# Side-chain swaps in a minibinder against a KTSC domain

The target is a KTSC domain-containing protein from Flavobacteriales: MEYKQEKLILNGRIKLITELTEFRMGLWIYGFGLSDAVTNEEIIPLISFFNLDKLEEVNDALKIRFRIYPDGSTYYDVVVNPFLRNFVHRYKQYHTNDFYKIFTGKEYQ

The starting design is a helical minibinder of 73 residues: SKAEAARDMSQAFRMFKEAVESGNIPLLREAIRFLEGLLKDKPAIFSFSSINMLELMLDLSRKRLAEVEAANQ

Co-folded model of the target and the binder:
């Protein structure tokens, strides 16, 4: 049984994909990803070891706070514009295709 | 409090996992009742992440219960 859910956000234009995963020793993680609600084009991949700690819709942007496991000690904050396909982290702007690489140091397959 | 929320989340995950994996109707109903209780009676003690995880566990438990009940008819 997959522990996934999809929600429509930003007036139904963006799909938020969430997933509940047991990581280790009873530790559960609330994973997240973003896709276009019409085309299903992936904007941010669902990453099962990223925990969504906060999401707020502000105009056409999403303010997202998350943690990365197995460390889990640091909160990361980004502002994502899923329509322009960019995000801001620590005052620098990146393309959403780089999201996984920026936070993990590895290419997403 | 933070400690209370952590204990409740641990219990919620244990009940959810056992109920969903077993497909035991009494356990599913107990898990659903517990999750509903947390969300109704004390949502303010839980973080954004915890509230969303509780809601997801509740949805999945309800779906599992319906699946098992349908199979028993």
């Amino acid at each position: 049984m997959e522990y996934k859910q999809e929600k429509l956000i930003l007036n139904g234009r963006i799909k938020l994909i969430t997933e509940l995963t047991e990581f280790r020793m009873g530790l559960w993680i609330y994973g997240f990803g973003l896709s276009d609600a019409v085309t299903n084009e992936e904007i941010i991949p669902l990453i099962s070891f990223f925990n969504l700690d906060k999401l707020e819709e502000v105009n056409d942007a999403l303010k997202i706070r998350f943690r990365i496991y197995p460390d889990g000690s640091t909160y990361y904050d980004v502002v994502v514009n899923p329509f322009l396909r960019n995000f801001v982290h620590r005052y620098k702007q990146y393309h959403t295709n780089d999201f996984y690489k920026i936070f993990t140091g590895k290419e997403y397959q | 409090s933070k400690a209370e929320a952590a204990r409740d989340m641990s219990q919620a995950f244990r009940m959810f996992k056992e109920a969903v994996e077993s497909g035991n109707i009494p356990l599913l109903r107990e898990a659903i009742r517990f999750l509903e209780g947390l969300l109704k009676d004390k949502p303010a003690i839980f973080s954004f992440s915890s509230i969303n995880m509780l809601e997801l566990m509740l949805d999945l438990s309800r779906k599992r219960l319906a699946e098992v009940e349908a199979a028993n008819q």

The site lies mainly on the target's strands. From the binder's first helix, Phe13 rests on target Leu20 and Trp28, Phe16 and Val20 meet target Tyr3, and Lys17 forms a salt bridge with target Glu22.

From the binder's third helix, Phe48 lies along target Leu52, Asp53, Lys54 and Leu55, while Ser49 hydrogen-bonds to target Asn51 and the backbone of target Leu52. Binder Asn52 hydrogen-bonds to target Lys7 and leans on target Tyr30. Further along the helix, Met53 covers target Leu20 and Tyr30, Leu56 touches target Gln5 and Leu20, and Leu60 reaches target Tyr3.

All structures and outcomes here are computed predictions, and none has been checked by experiment.

## Candidate 1: F16S

For the F16S variant, the predicted strength of binding shrinks sharply. Phe16, on the binder's first helix, lies against target Tyr3, and with serine there the model cannot place the binder reliably. A small polar group probably cannot replace the surface that one aromatic ring offers another. The starting design stays.

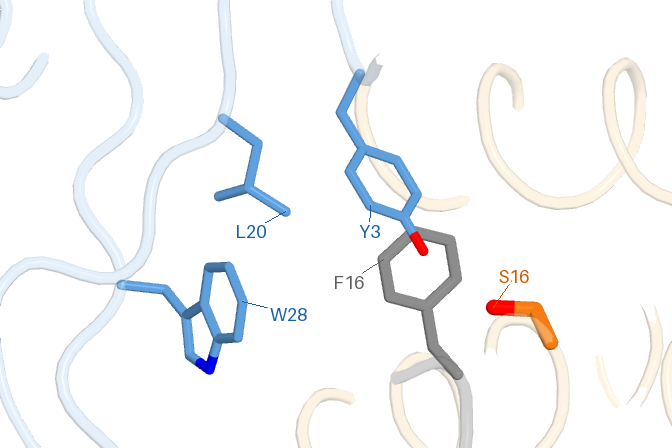
F16S near target Tyr3, Leu20 and Trp28, with the old side chain in gray, the new one in orange and target residues in blue. The close-ups each come from a single predicted structure, whose polar contacts are dashed; the discussion ignores those that don't recur across predictions.

## Candidate 2: V20F and R64T

The V20F and R64T mutant should bind the target less avidly than the starting design. Binder Val20 touches target Tyr3, whereas Arg64, on the third helix, has no lasting partner on the target. Phenylalanine may crowd the tyrosine, but the variant has no dependable pose and the two effects cannot be separated. Neither swap is kept.

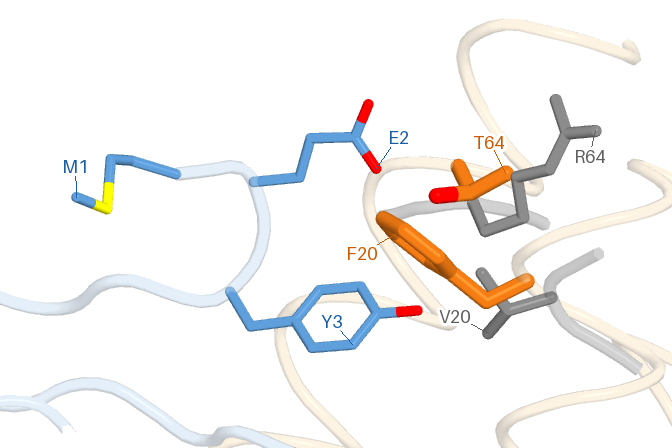
V20F and R64T, shown with target Met1, Glu2 and Tyr3.

## Candidate 3: F13H and N52Q

Carrying F13H and N52Q, the binder is predicted to be impaired relative to the start. One swap puts a smaller, more polar ring where Phe13 meets target Leu20 and Trp28; the other lengthens the amide that reaches target Lys7. Either could disturb the fit, and the new contacts are too uncertain to tell us which. Both are dropped.

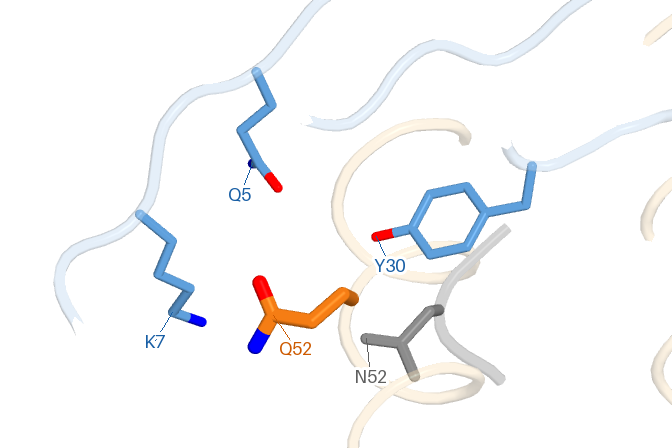
N52Q beside target Gln5, Lys7 and Tyr30.

## Candidate 4: N52M

With N52M, modelled binding weakens. Binder Asn52 both rests on target Tyr30 and hydrogen-bonds to target Lys7. Methionine could offer the packing, but it is a poor partner for a lysine's charged amino group. Losing that bond is a plausible cause, though no trustworthy pose emerges to show it. Asparagine stays.

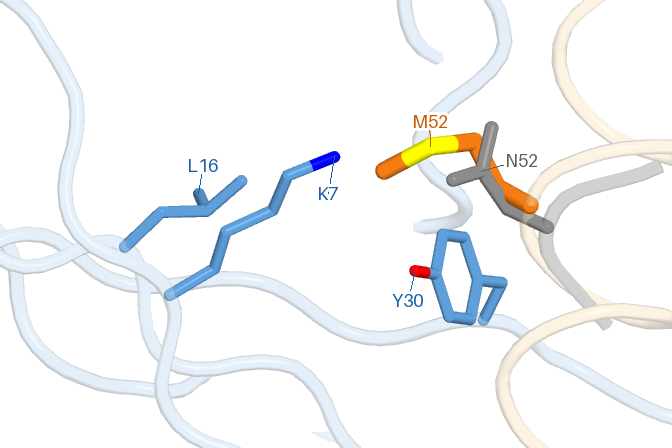
N52M with target Lys7, Leu16 and Tyr30.

## Candidate 5: F13W

Basically, F13W pushes predicted binding far downward. Binder Phe13 fits against target Leu20 and Trp28, while the tryptophan variant finds no convincing placement. Since the side chain remains aromatic, I suspect the indole is too large or badly shaped for this spot. The starting design is still the best so far.

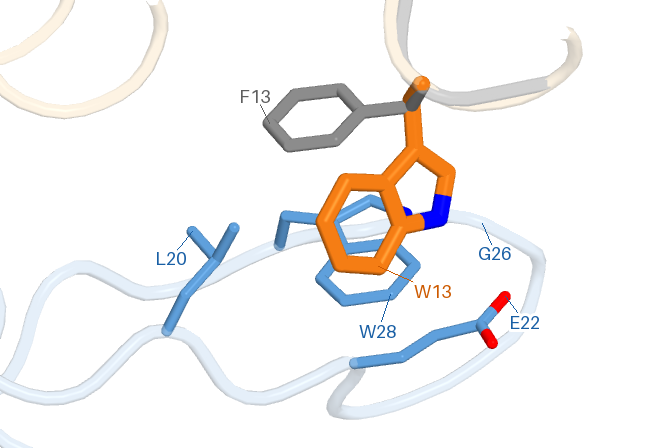
F13W laid onto the earlier design's pose, with target Leu20, Glu22, Gly26 and Trp28.

## Candidate 6: N52Q

For this binder, N52Q alone is expected to hinder binding. Glutamine preserves the amide that Asn52 presents to target Lys7 next to Tyr30, but adds a methylene. The extra reach and flexibility may be costly in this setting, although the pose is too uncertain to say how. The swap is set aside.

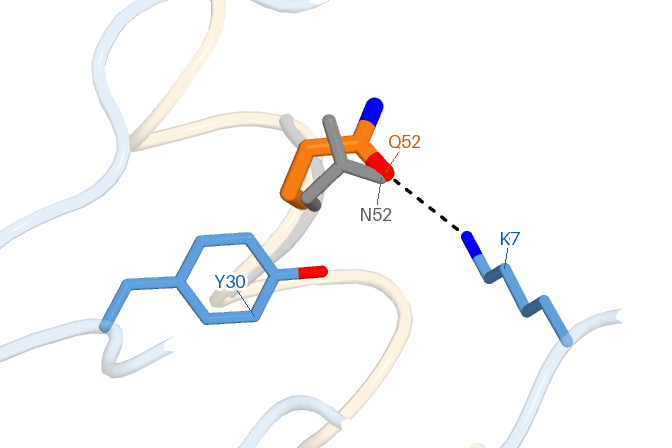
N52Q next to target Lys7 and Tyr30.

## Candidate 7: F48W

For the F48W variant, the computed strength of binding grows substantially. On the binder's third helix, Trp48 covers the same target stretch as phenylalanine: Leu52, Asp53, Lys54 and Leu55. Its neighbour Ser49 now also presses against target Asp53.

The broader indole probably buries more of this strand, where the leucines and the aliphatic part of the lysine could suit a large flat ring. F48W is carried forward as the best design so far.

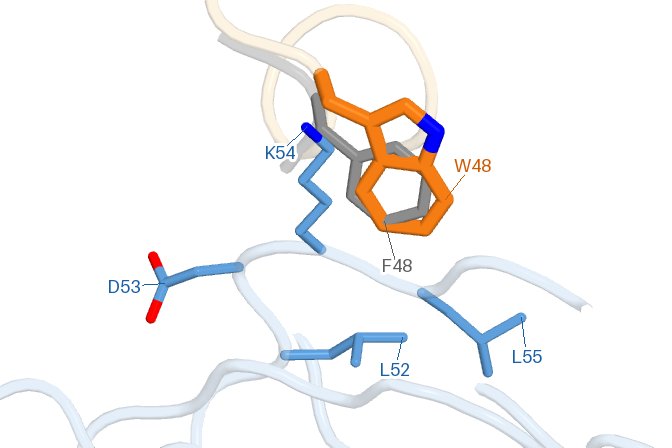
F48W against target Leu52, Asp53, Lys54 and Leu55.

## Candidate 8: F13H

The F13H mutant should hold the target less tightly than the best design so far. Histidine keeps the contact with target Trp28 but loses the one with target Leu20, presumably because a small polar ring covers leucine poorly. Binder Met53 picks up a contact with target Trp28, apparently without making up the difference. Phe13 stays.

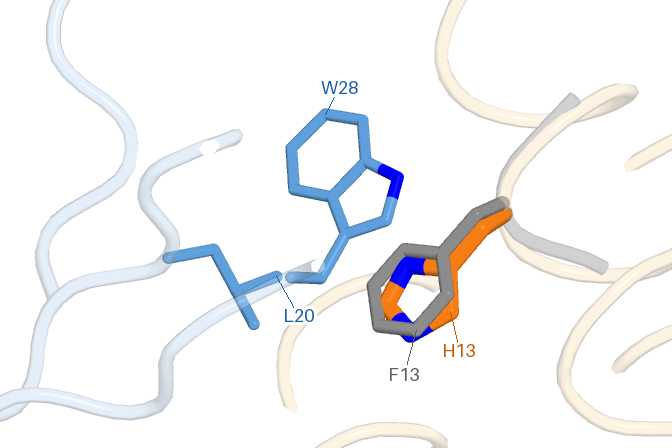
F13H beside target Leu20 and Trp28.

## Candidate 9: M53Q

Carrying M53Q, the binder is improved in predicted binding over the best design so far. Gln53 lies on target Leu20 and Tyr30 just as methionine does, and binder Ser49 recovers the hydrogen bond to the target's Leu52 backbone seen at the start.

Glutamine is similar in length to methionine, so it may preserve the packing while letting the third helix settle more favorably. Its own contacts do not explain the gain. M53Q joins F48W.

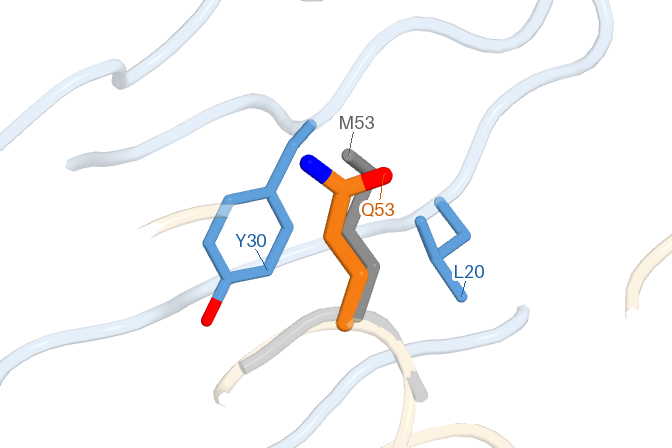
M53Q against target Leu20 and Tyr30.

## Candidate 10: L56F

With L56F, modelled binding holds roughly steady. Binder Leu56 touches target Gln5 and Leu20; phenylalanine keeps these and spreads onto target Tyr3, Lys4, Thr18, Glu19 and Tyr30. The wider footprint brings no clear benefit, perhaps because covering polar groups with a rigid, nonpolar ring offsets the added packing. The swap is not adopted.

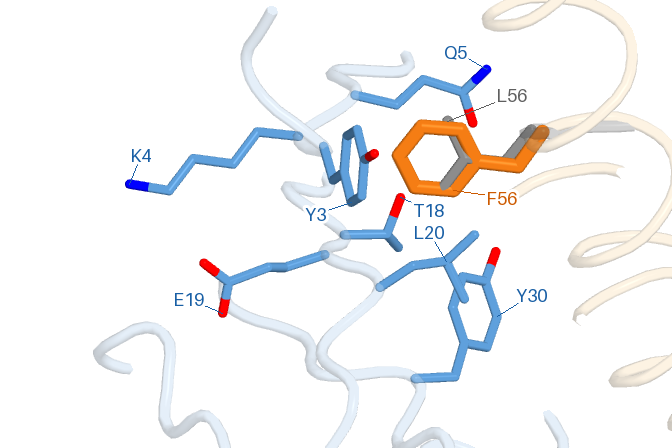
L56F among target Tyr3, Lys4, Gln5, Thr18, Glu19, Leu20 and Tyr30.

## Candidate 11: N52Q

Made alongside binder Trp48 and Gln53, N52Q pushes predicted binding essentially nowhere. Glutamine reproduces asparagine's hydrogen bond to target Lys7 and its contact with target Tyr30. The same swap hurts the starting design, so a better-anchored helix may be able to accommodate the longer amide. Asn52 is retained.

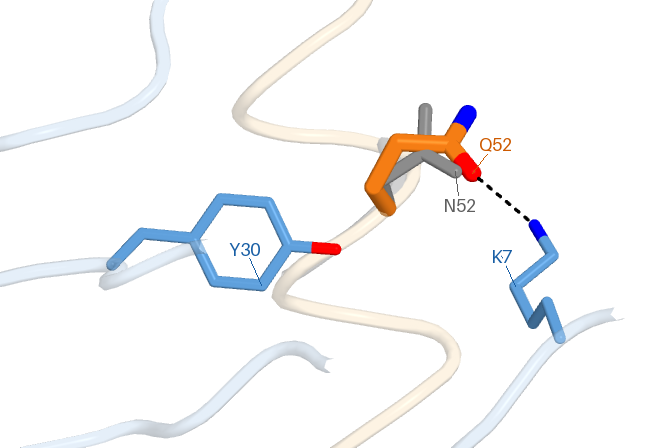
N52Q with target Lys7 and Tyr30.

## Candidate 12: K17Y

For this binder, K17Y is predicted to hinder binding severely. Lys17, on the first helix, lies against target Glu22 and Trp28 and pairs its charge with the glutamate. Tyrosine keeps only the tryptophan contact. A hydrogen bond appears between binder Glu21 and target Tyr3, but the lost salt bridge probably matters much more. Lysine stays.

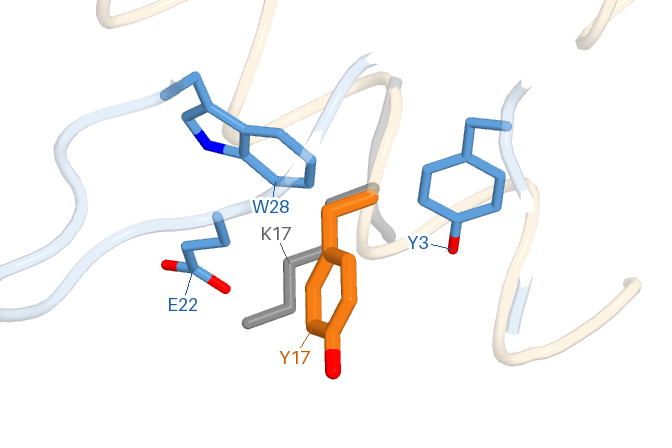
K17Y near target Tyr3, Glu22 and Trp28.

## Candidate 13: W48Y and L56F

For the variant with W48Y and L56F, expected binding strength falls steeply. Binder Tyr48 still meets target Lys54 and Leu55 but lets go of Leu52 and Asp53. Binder Phe56 again spreads beyond target Gln5 and Leu20. Because L56F alone is about neutral in this same design, the reduced coverage at position 48 is the likelier cause. Neither swap is kept.

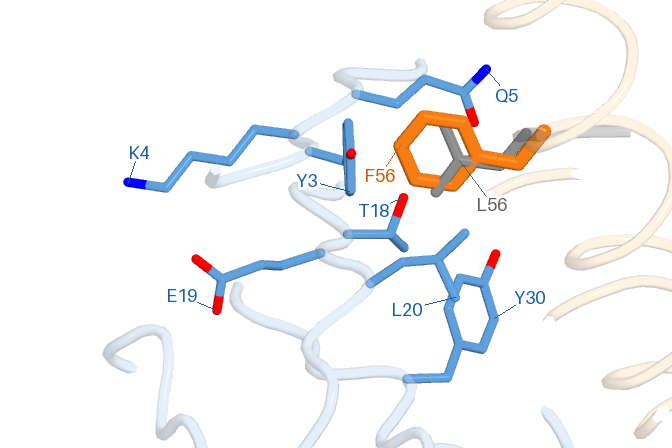
L56F shown with target Tyr3, Lys4, Gln5, Thr18, Glu19, Leu20 and Tyr30.

## Candidate 14: W48R

The W48R mutant should bind far less avidly than the best design so far. A flexible, charged side chain replaces the indole lying along target Leu52 to Leu55, and the binder no longer has a well-defined placement. Arginine could in principle pair with target Asp53, but this patch appears to need a broad ring. Trp48 remains.

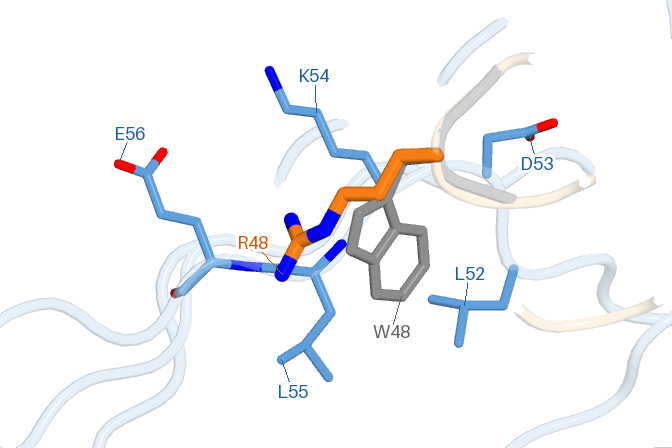
W48R laid onto the earlier design's pose, with target Leu52, Asp53, Lys54, Leu55 and Glu56.

## Candidate 15: F13V and Q53H

Carrying F13V and Q53H, the binder is greatly impaired in predicted binding. Both original residues touch target Leu20, with Phe13 also on target Trp28 and Gln53 on target Tyr30. Valine may be too short and histidine too rigid, but the blame cannot be divided and there is no reliable pose to inspect. Both swaps are discarded.

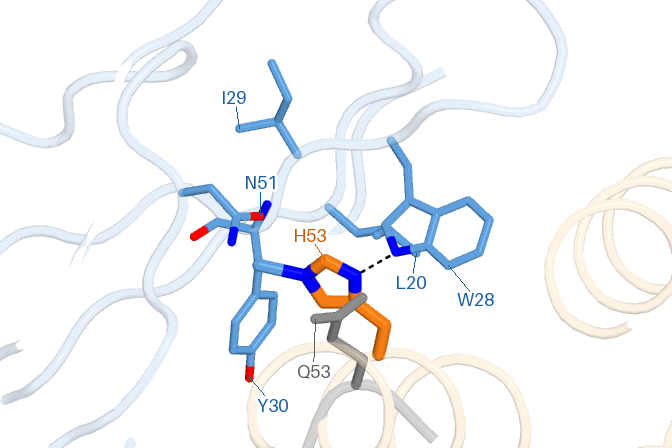
Q53H near target Leu20, Trp28, Ile29, Tyr30 and Asn51.

## Candidate 16: L56M and D59N

With L56M and D59N, both on the third helix, computed binding improves. Met56 retains leucine's contacts with target Gln5 and Leu20 and extends to target Lys4, Thr18 and Glu19. Binder Asp59 only grazes target Gln5, whereas Asn59 hydrogen-bonds to it.

An unbranched methionine may follow the strand surface more closely, and a neutral amide can either donate to or accept from a glutamine. Either or both could account for the gain, and they are carried forward together.

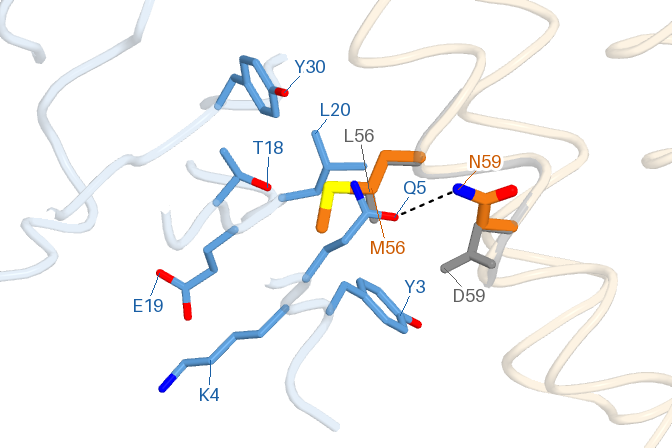
L56M and D59N with target Tyr3, Lys4, Gln5, Thr18, Glu19, Leu20 and Tyr30.

## Candidate 17: D41E

Basically, D41E leaves predicted binding about where it is. Position 41 is on the binder's second helix, and neither aspartate nor glutamate makes a persistent contact with the target. That fits a swap that conserves charge outside the interface. Asp41 stays.

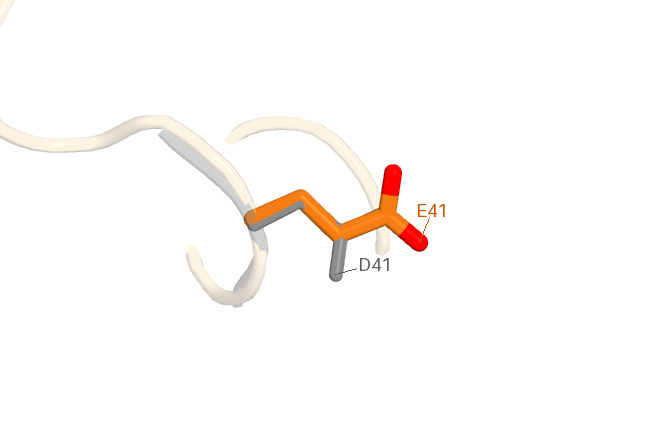
D41E, with no target residue close enough to be drawn.

## Candidate 18: S49N and M56L

For this binder, S49N together with M56L is expected to hinder binding. Asn49 keeps serine's hydrogen bond to the target's Leu52 backbone and its contact with target Asp53. Leu56 gives up target Lys4 and Glu19 while gaining target Tyr30. The result is consistent with methionine fitting better, but the bulkier residue at 49 could also contribute. Ser49 and Met56 are retained.

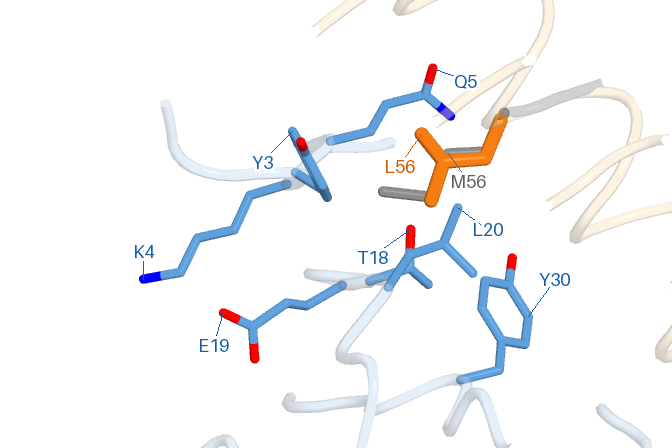
M56L among target Tyr3, Lys4, Gln5, Thr18, Glu19, Leu20 and Tyr30.

## Candidate 19: F13H

For the F13H variant of the best design so far, predicted binding persists at about the same strength. Histidine again holds target Trp28 and loses target Leu20. This time binder Met57 reaches that leucine, while binder Glu21 touches target Met1 and hydrogen-bonds to target Tyr3. These additions may explain why a swap that is costly in candidate 8 is tolerated here. Phe13 is kept.

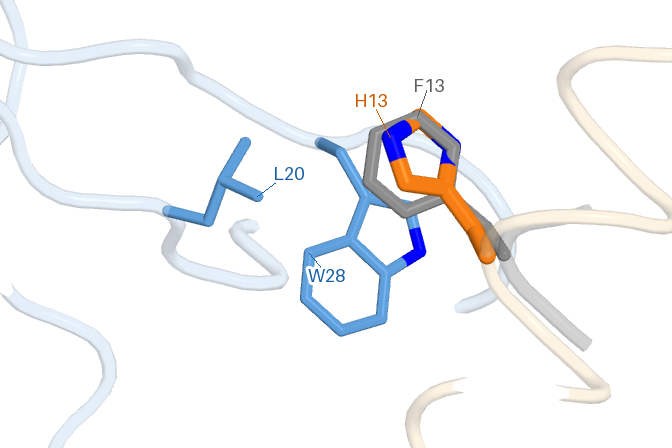
F13H with target Leu20 and Trp28.

## The final design and what the target wants

The best design overall carries F48W, M53Q, L56M and D59N: SKAEAARDMSQAFRMFKEAVESGNIPLLREAIRFLEGLLKDKPAIFSWSSINQLEMMLNLSRKRLAEVEAANQ

It is predicted to bind far better than the start, with a confidently modelled interface.

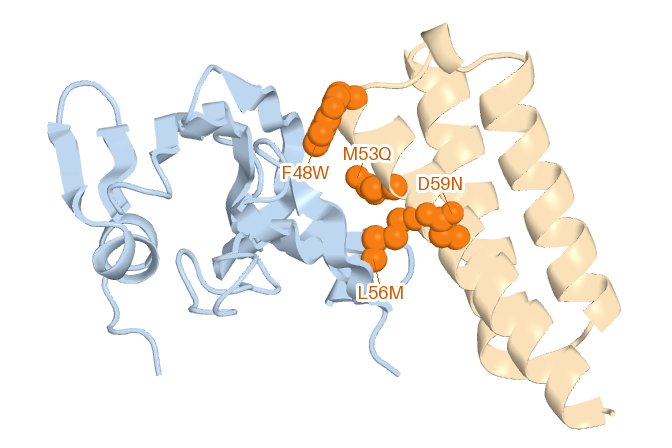
The whole final complex, with the target in pale blue, the binder in pale orange and the side chains that differ from the start as orange spheres.

On the binder's third helix, the predictions most clearly favor tryptophan at 48, spread along target Leu52 to Leu55. Beside it they favor keeping Ser49 against the target backbone, and an amide at 52 for target Lys7, with asparagine the safer choice. Glutamine is preferred to methionine at 53, over target Leu20 and Tyr30. Binder Met56 and Asn59 are favored as a pair, offering flexible packing and a hydrogen bond around target Gln5.

On the first helix, the predictions favor phenylalanine at 13 for target Leu20 and Trp28, with histidine tolerated only in the final background. They also favor keeping the ring of Phe16 on target Tyr3 and the positive charge of Lys17 facing target Glu22. Binder Val20 and Leu60 complete the packing around that tyrosine, though neither is varied alone.

The swaps to avoid, on these predictions, are those that shrink binder position 16 to serine, enlarge 13 to tryptophan, remove the charge at 17 or the amide at 52, or replace the indole at 48. Added bulk is no general remedy: the same change from phenylalanine to tryptophan is strongly favored at 48 and strongly disfavored at 13, so each side chain has to suit its own patch of the target.